Student: The target is a B-like cyclin from fabids.

Target sequence: MIYTAIDNFYLTDEELKNSPSRKDGIDEATETILRIYGCDLIQESGILLRLPQAVMATGQVLFHRFYCKKSFARFNVKKVAASCVWLASKLEESPRKARQVLVVFHRMECRRENLPIEHLEVGSQKYHDLKTDLSRTERHILKEMGFVCHVEHPHKFISNYLATLETPPELRQEAWNLANDSLFS

Starting minibinder: SREYSDKEIVRILAAIVPRARAGMLSDEQLKRAIRLVERLLRRVKDPQVRDLVRFALRLLRREWERRQ

Backbone model:
Amino acid sequence: MIYTAIDNFYLTDEELKNSPSRKDGIDEATETILRIYGCDLIQESGILLRLPQAVMATGQVLFHRFYCKKSFARFNVKKVAASCVWLASKLEESPRKARQVLVVFHRMECRRENLPIEHLEVGSQKYHDLKTDLSRTERHILKEMGFVCHVEHPHKFISNYLATLETPPELRQEAWNLANDSLFS
Amino acid sequence: SREYSDKEIVRILAAIVPRARAGMLSDEQLKRAIRLVERLLRRVKDPQVRDLVRFALRLLRREWERRQ
Repeated sequence: MIYTAIDNFYLTDEELKNSPSRKDGIDEATETILRIYGCDLIQESGILLRLPQAVMATGQVLFHRFYCKKSFARFNVKKVAASCVWLASKLEESPRKARQVLVVFHRMECRRENLPIEHLEVGSQKYHDLKTDLSRTERHILKEMGFVCHVEHPHKFISNYLATLETPPELRQEAWNLANDSLFS
Repeated sequence: SREYSDKEIVRILAAIVPRARAGMLSDEQLKRAIRLVERLLRRVKDPQVRDLVRFALRLLRREWERRQ
């Protein structure tokens, strides 16, 4: 019984190769970098929200599991990352308000686009739309998790998953040869 | 002077970013990777791919600054 809940979070190589994203034509390289990007969004936002590392780790587990069931082509990585952070904060009993999450992600977006930092006004239509998106995406995440709210040993699961994701040597060698040609041209 | 499609750009990022995160790039490789990603940023067309290029550049620059 001890290993059953933990085993539900592990991804096999076969599950990675047959993901919904692959069926939508997103190749392994794209999925790899999108998963790394999403995890970075969760970590950066968690630091800015002053969340414990356990919350960020739980959010990253939720993120990876969601995209085992749903496609990066159909669910925006930035929106899913925000809902993963928000849900994880509630699951780990360190809740943040939807407003706090949305404001942090908005500031991260402005910074990354080299745009002037604009305040996200709580009463604006833009804010309302973003909050609606956040709640709707969270519902999708909960649905895919079967409303199971336990996440045991999230750091171990994330470590194992990232190691699996970073070890497809044939793809990495081919892409690295292309990058090396570009680096030394 | 080679031009890269957005799909090729993503493949380059997928090779560079994991190696940079693992500390596997030499100082010379890291410096050249930063220059390459800066060129890719000026050429990328798709806004979603541009997000990934900007992410990679930030990651590489942070690693370079840590080594200084």

Tutor: All structures and binding effects here are predictions, and none of these binders has been made or tested.

Student: What does R19F, in the binder's first helix, do?

Tutor: It gives a poorer predicted binder. Both arginine and phenylalanine lie against the target's W176, and the binder's Q29 now reaches that tryptophan too. The contacts don't explain the loss, and the starting design remains the parent.

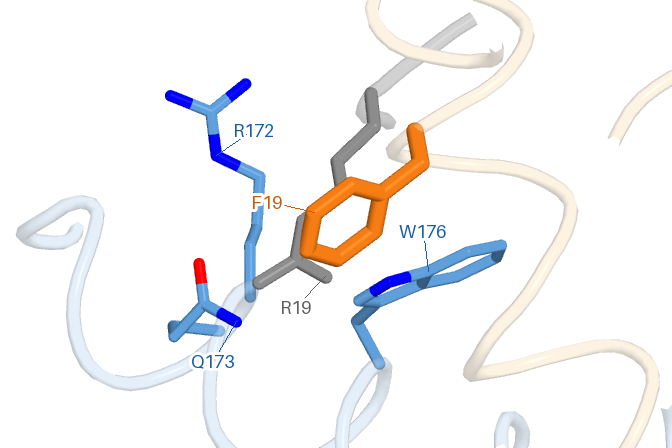
R19F beside target R172, Q173 and W176, with the old side chain gray, the new one orange and the target's residues blue. Dashes in these pictures mark polar contacts in a single prediction; the text counts only contacts that most of the models share.

Student: What about V17I, in the same helix?

Tutor: The modelled interaction gets weaker. Valine touches target I33 and I36, whereas isoleucine keeps only I36. Binder A14 trades target A29 for I33, while binder L13 loses I33 and binder I16 loses target A179. The extra carbon may nudge the helix out of its fit, and V17 stays.

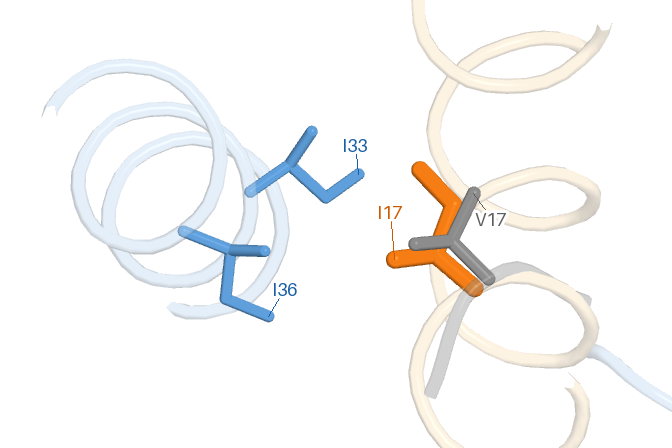
V17I with target I33 and I36.

Student: And V10I, Q29E and R61E together, one in each helix?

Tutor: They are predicted to improve binding. Isoleucine keeps valine's contact with target T30 and adds target A29, plausibly filling more of that surface. Binder position 29 only grazes target W176 either way, and position 61 has no lasting partner. Binder D51 also gains a hydrogen bond to target Y37. No single edit can take the credit, and all three enter the parent.

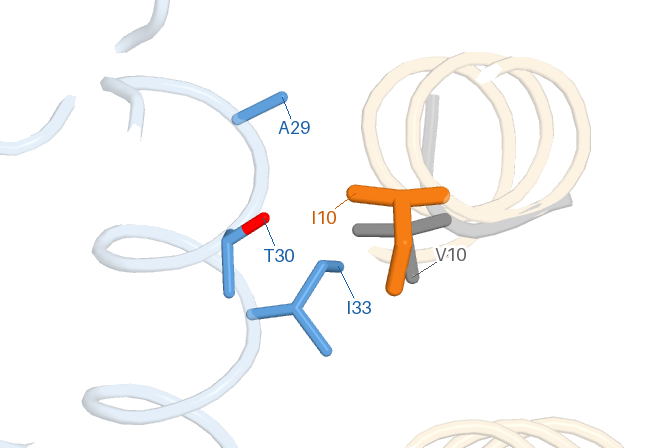
V10I with target A29, T30 and I33.

Student: How do K7H and I16L in the first helix fare with L25Y in the following loop?

Tutor: That is a much poorer predicted binder. Position 7 hardly reaches target D27 before or after. Leucine at 16 loses isoleucine's contact with target A179, and tyrosine at 25 loses leucine's with target W176. Giving up this hydrophobic packing is a likely cause, though the edits aren't separated. The parent stands.

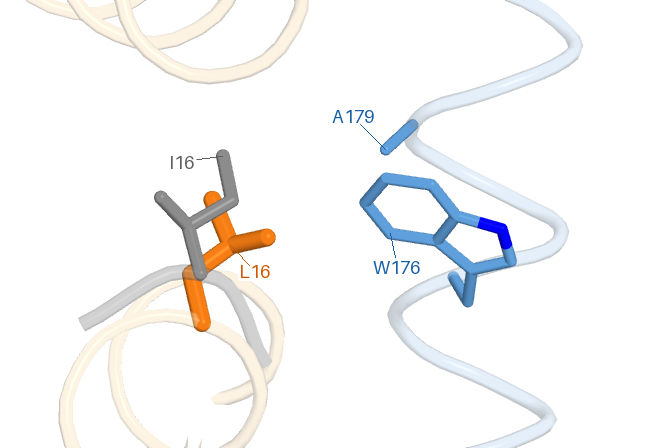
I16L with target W176 and A179.

Student: What happens with A20L, in the first helix?

Tutor: It is expected to hurt badly, so it is dropped. Neither side chain holds a contact with the target, yet binder D51 loses its hydrogen bond to target Y37. Perhaps leucine crowds the binder's own helices, but the contacts leave the size of the effect unexplained.

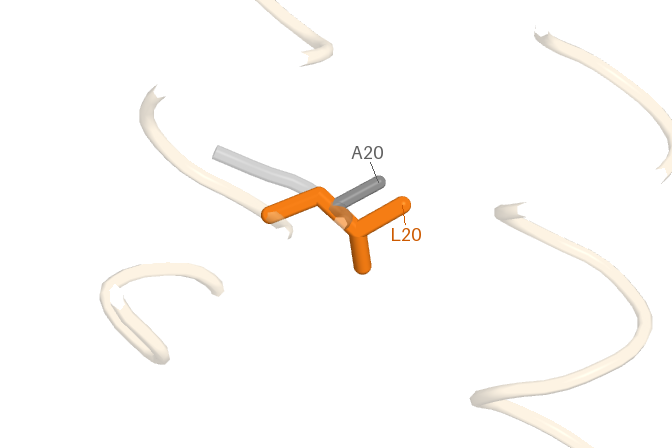
A20L, with no target residue close enough to be drawn.

Student: And R2H, in the loop at the binder's start?

Tutor: Predicted binding is essentially unchanged. Arginine only brushes target L178 and histidine has no stable contact, so there seems little to lose. The parent keeps R2.

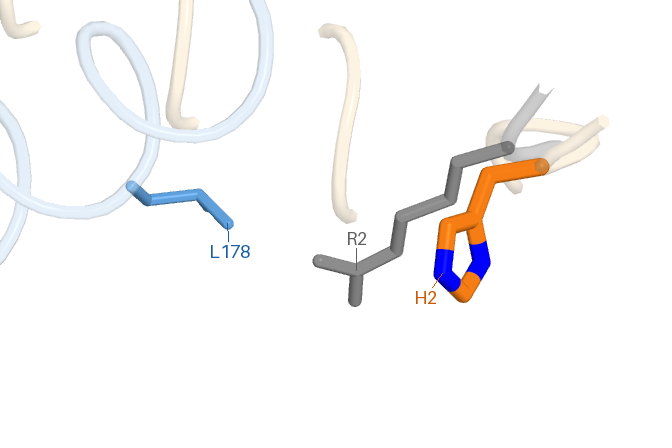
R2H with target L178.

Student: What does R54K do in the third helix?

Tutor: The modelled interaction stays about level. Arginine rests against target R112 and E113, while lysine forms a salt bridge with E113, and the hydrogen bond from binder D51 to target Y37 disappears. Either positive side chain appears to suit this spot. The parent is unchanged.

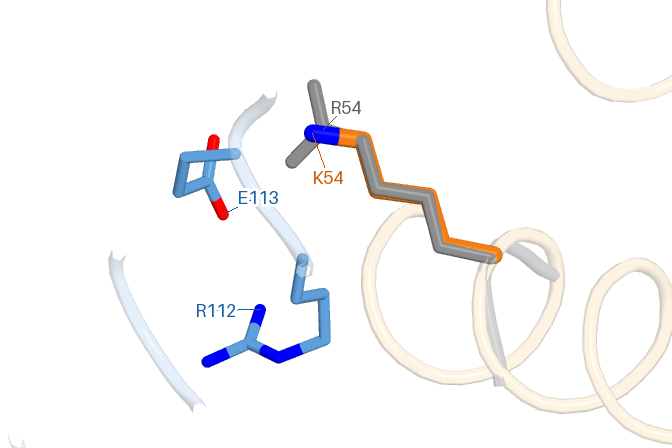
R54K with target R112 and E113.

Student: What about L13R, in the first helix?

Tutor: It is predicted to impair binding severely. Leucine sits against target I33, but with arginine the binder has no reliable placement, so there are no new contacts to read. A charge would be costly to bury against isoleucine, which may contribute. L13 stays.

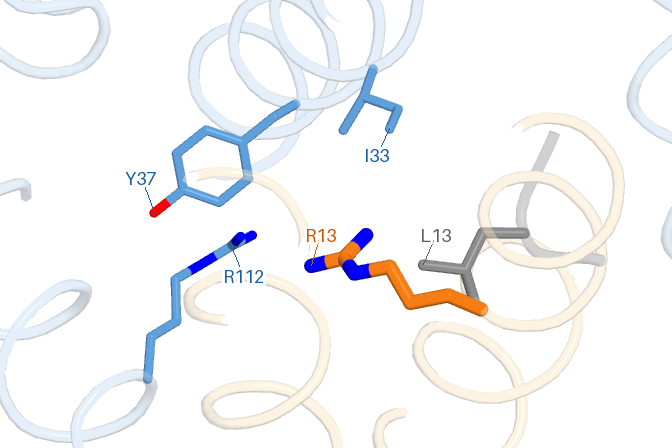
L13R with target I33, Y37 and R112.

Student: And R32V, in the second helix?

Tutor: This makes a poorer predicted binder. The long arginine lies along target L183 and F184. With valine the binder shifts, position 32 meets target A175 instead, and binder I12 loses target L178. Arginine's reach may help position the binder, and the parent retains it.

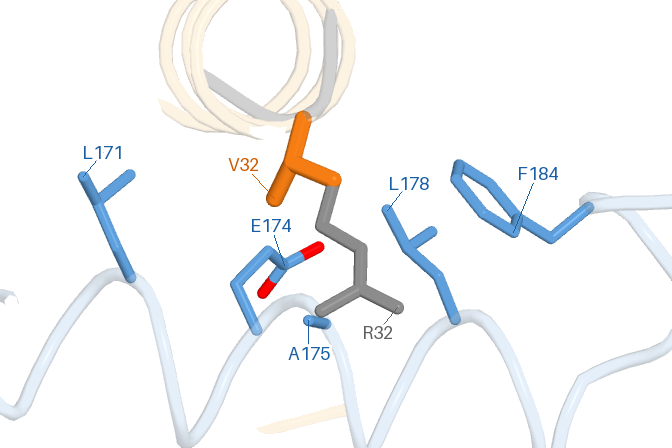
R32V with target L171, E174, A175, L178 and F184, the old binder laid onto the new pose.

Student: How does I16W fare, back in the first helix?

Tutor: It is expected to hurt. Tryptophan touches target W176 but gives up isoleucine's contact with target A179. Leucine lost that contact too, so the shape of isoleucine may matter more than hydrophobic bulk. I16 remains.

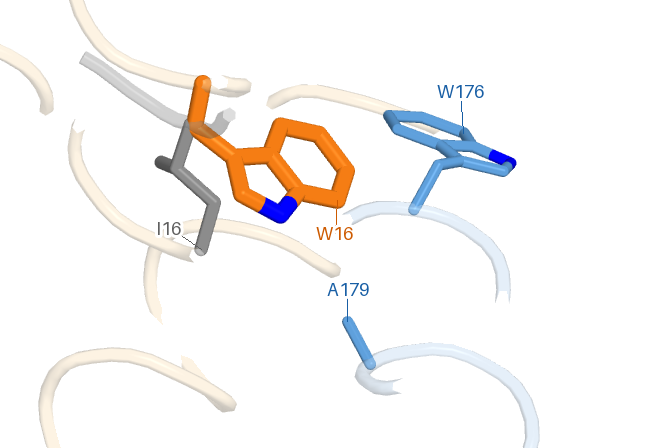
I16W with target W176 and A179.

Student: What if that helix takes I10V, A15L and R19E?

Tutor: The modelled interaction gets far weaker. Position 10 touches target A29 and T30 either way. Alanine at 15 lies against target A175 and W176, while leucine keeps A175, loses W176 and adds target T167, L171 and R172. Glutamate at 19 turns a like-charge pairing with R172 into a salt bridge, but also leaves W176. Binder R39 gains target S182. Losing the packing on W176 may outweigh these gains, though no edit can be singled out. None is kept.

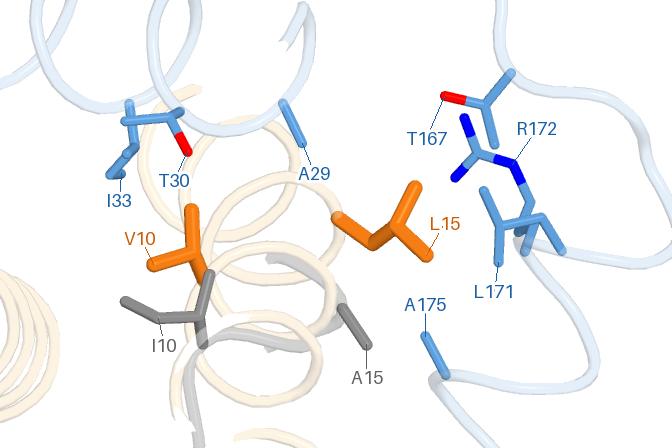
A15L and I10V with target A29, T30, I33, T167, L171, R172 and A175.

Student: What does L13F do in that helix?

Tutor: It yields a far poorer predicted binder. Leucine's fit against target I33 gives way to an uncertain pose, as with arginine. Phenylalanine is hydrophobic and uncharged, so charge cannot be the whole story, and both replacements may be too large. The parent keeps leucine.

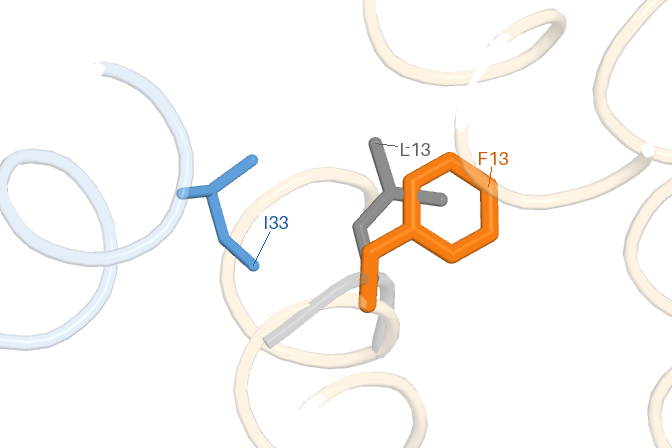
L13F with target I33.

Student: And K7E and I12M in the first helix, with F55Y in the third?

Tutor: Together they are predicted to impair binding greatly. Glutamate at 7 puts a negative charge near target D27, which lysine scarcely reached. Methionine keeps isoleucine's contacts with target L178 and A179. Tyrosine at 55 keeps target Y37 and D40 and adds a hydrogen bond to D40, but loses target I36. Binder R21 gains a salt bridge to D40, while binder I10, V17 and D51 lose packing on target A29, I36 and Y37 respectively. Repulsion and looser packing could both contribute, and the set is discarded.

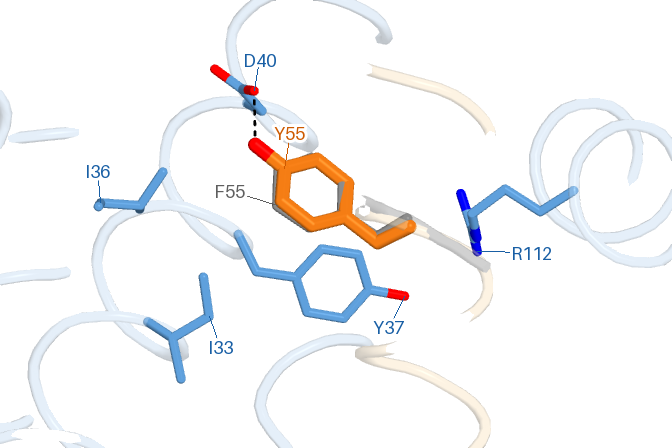
F55Y with target I33, I36, Y37, D40 and R112.

Student: What about L13A?

Tutor: The modelled interaction weakens sharply, so L13 stays. Alanine loses target I33 without finding another partner, and the binder adopts a different pose. With smaller, larger and charged replacements all faring badly, the site seems to need something close to leucine in size and shape.

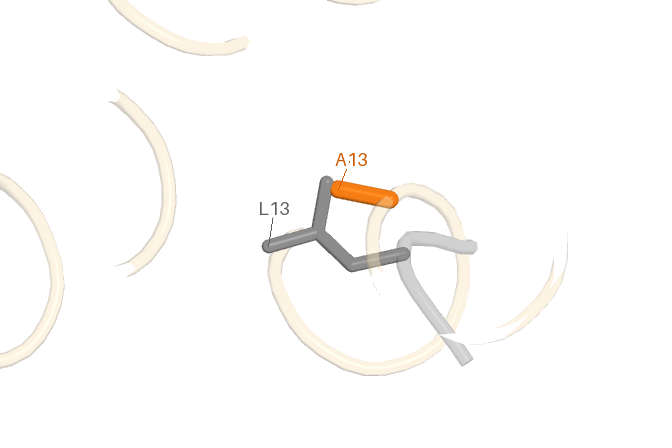
L13A, the old binder laid onto the new pose, with no target residue close enough to be drawn.

Student: How about Y4L in the opening loop, E8L in the first helix and R39S in the second?

Tutor: The combination is expected to hurt. Tyrosine's hydrogen bond to target S182 goes, as do glutamate's packing on target L178 and arginine's faint touch on S182. None of the replacements holds a contact, and the binder shifts. These residues may steady that edge of the interface, though their shares are unknown. The parent keeps all three.

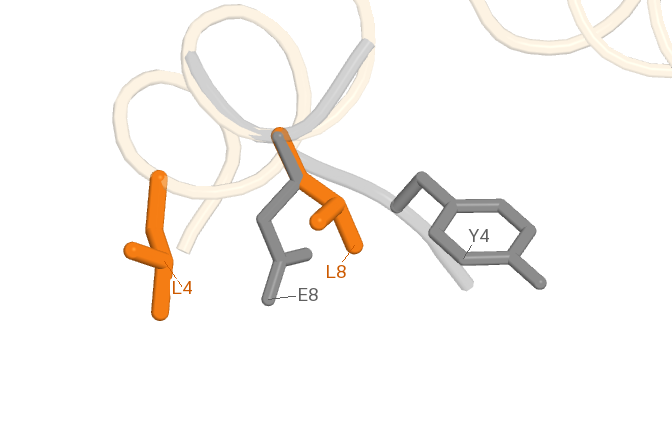
Y4L and E8L, the old binder laid onto the new pose, with no target residue close enough to be drawn.

Student: And A14L, in the first helix?

Tutor: The modelled interaction gets stronger. Alanine touches target A29 and I33, and leucine keeps both while adding target T32. Binder R11 gains target L171 and binder R58 gains target R112, although binder V17 loses target I36. Leucine probably fills space that alanine leaves open along the target helix. This design becomes the parent.

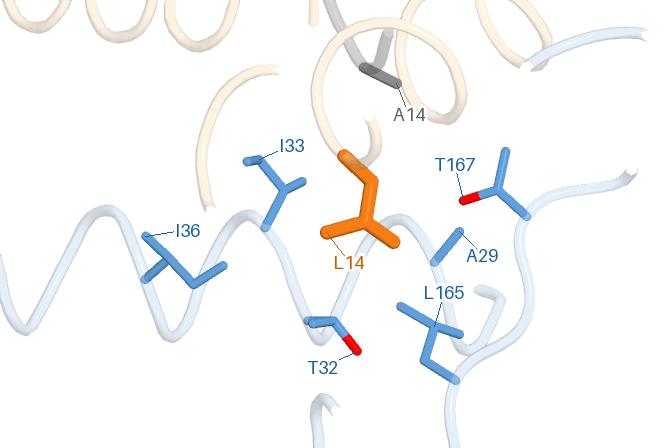
A14L with target A29, T32, I33, I36, L165 and T167.

Student: Which design is best overall?

Tutor: That one, carrying V10I, A14L, Q29E and R61E. It is a far better predicted binder than the start, and its interface is modelled with confidence.

Final sequence: SREYSDKEIIRILLAIVPRARAGMLSDEELKRAIRLVERLLRRVKDPQVRDLVRFALRLLEREWERRQ

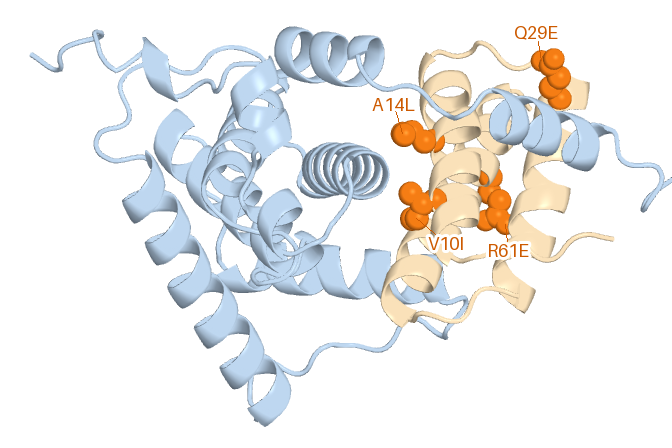
The whole final complex, with the target pale blue, the binder pale orange and side chains that differ from the start as orange spheres.

Student: So what does this target want from a binder?

Tutor: The predictions favor well-fitted hydrophobic side chains along the target helix bearing A29, T32, I33, I36 and Y37. On the binder, that means leucine at 13 and 14 and valine at 17, supported by I10, L52 and F55, whose individual effects aren't isolated. Around target W176, L178 and A179, they favor retaining binder I16 and R19 and, less certainly, Y4, A15 and L25.

Charged residues line the edges: binder D51 pairs with target K78, binder R21 and R62 with target D40, and arginine or lysine at binder position 54 with target E113. The predictions also favor arginine over valine at binder position 32.

They argue against moving far from leucine at 13, adding bulk at 16, 17 or 20, or putting phenylalanine at 19. Extra size is expected to help where there seems to be room, as at 14, but a new salt bridge or hydrogen bond is no assurance of better predicted binding when packing is lost alongside it.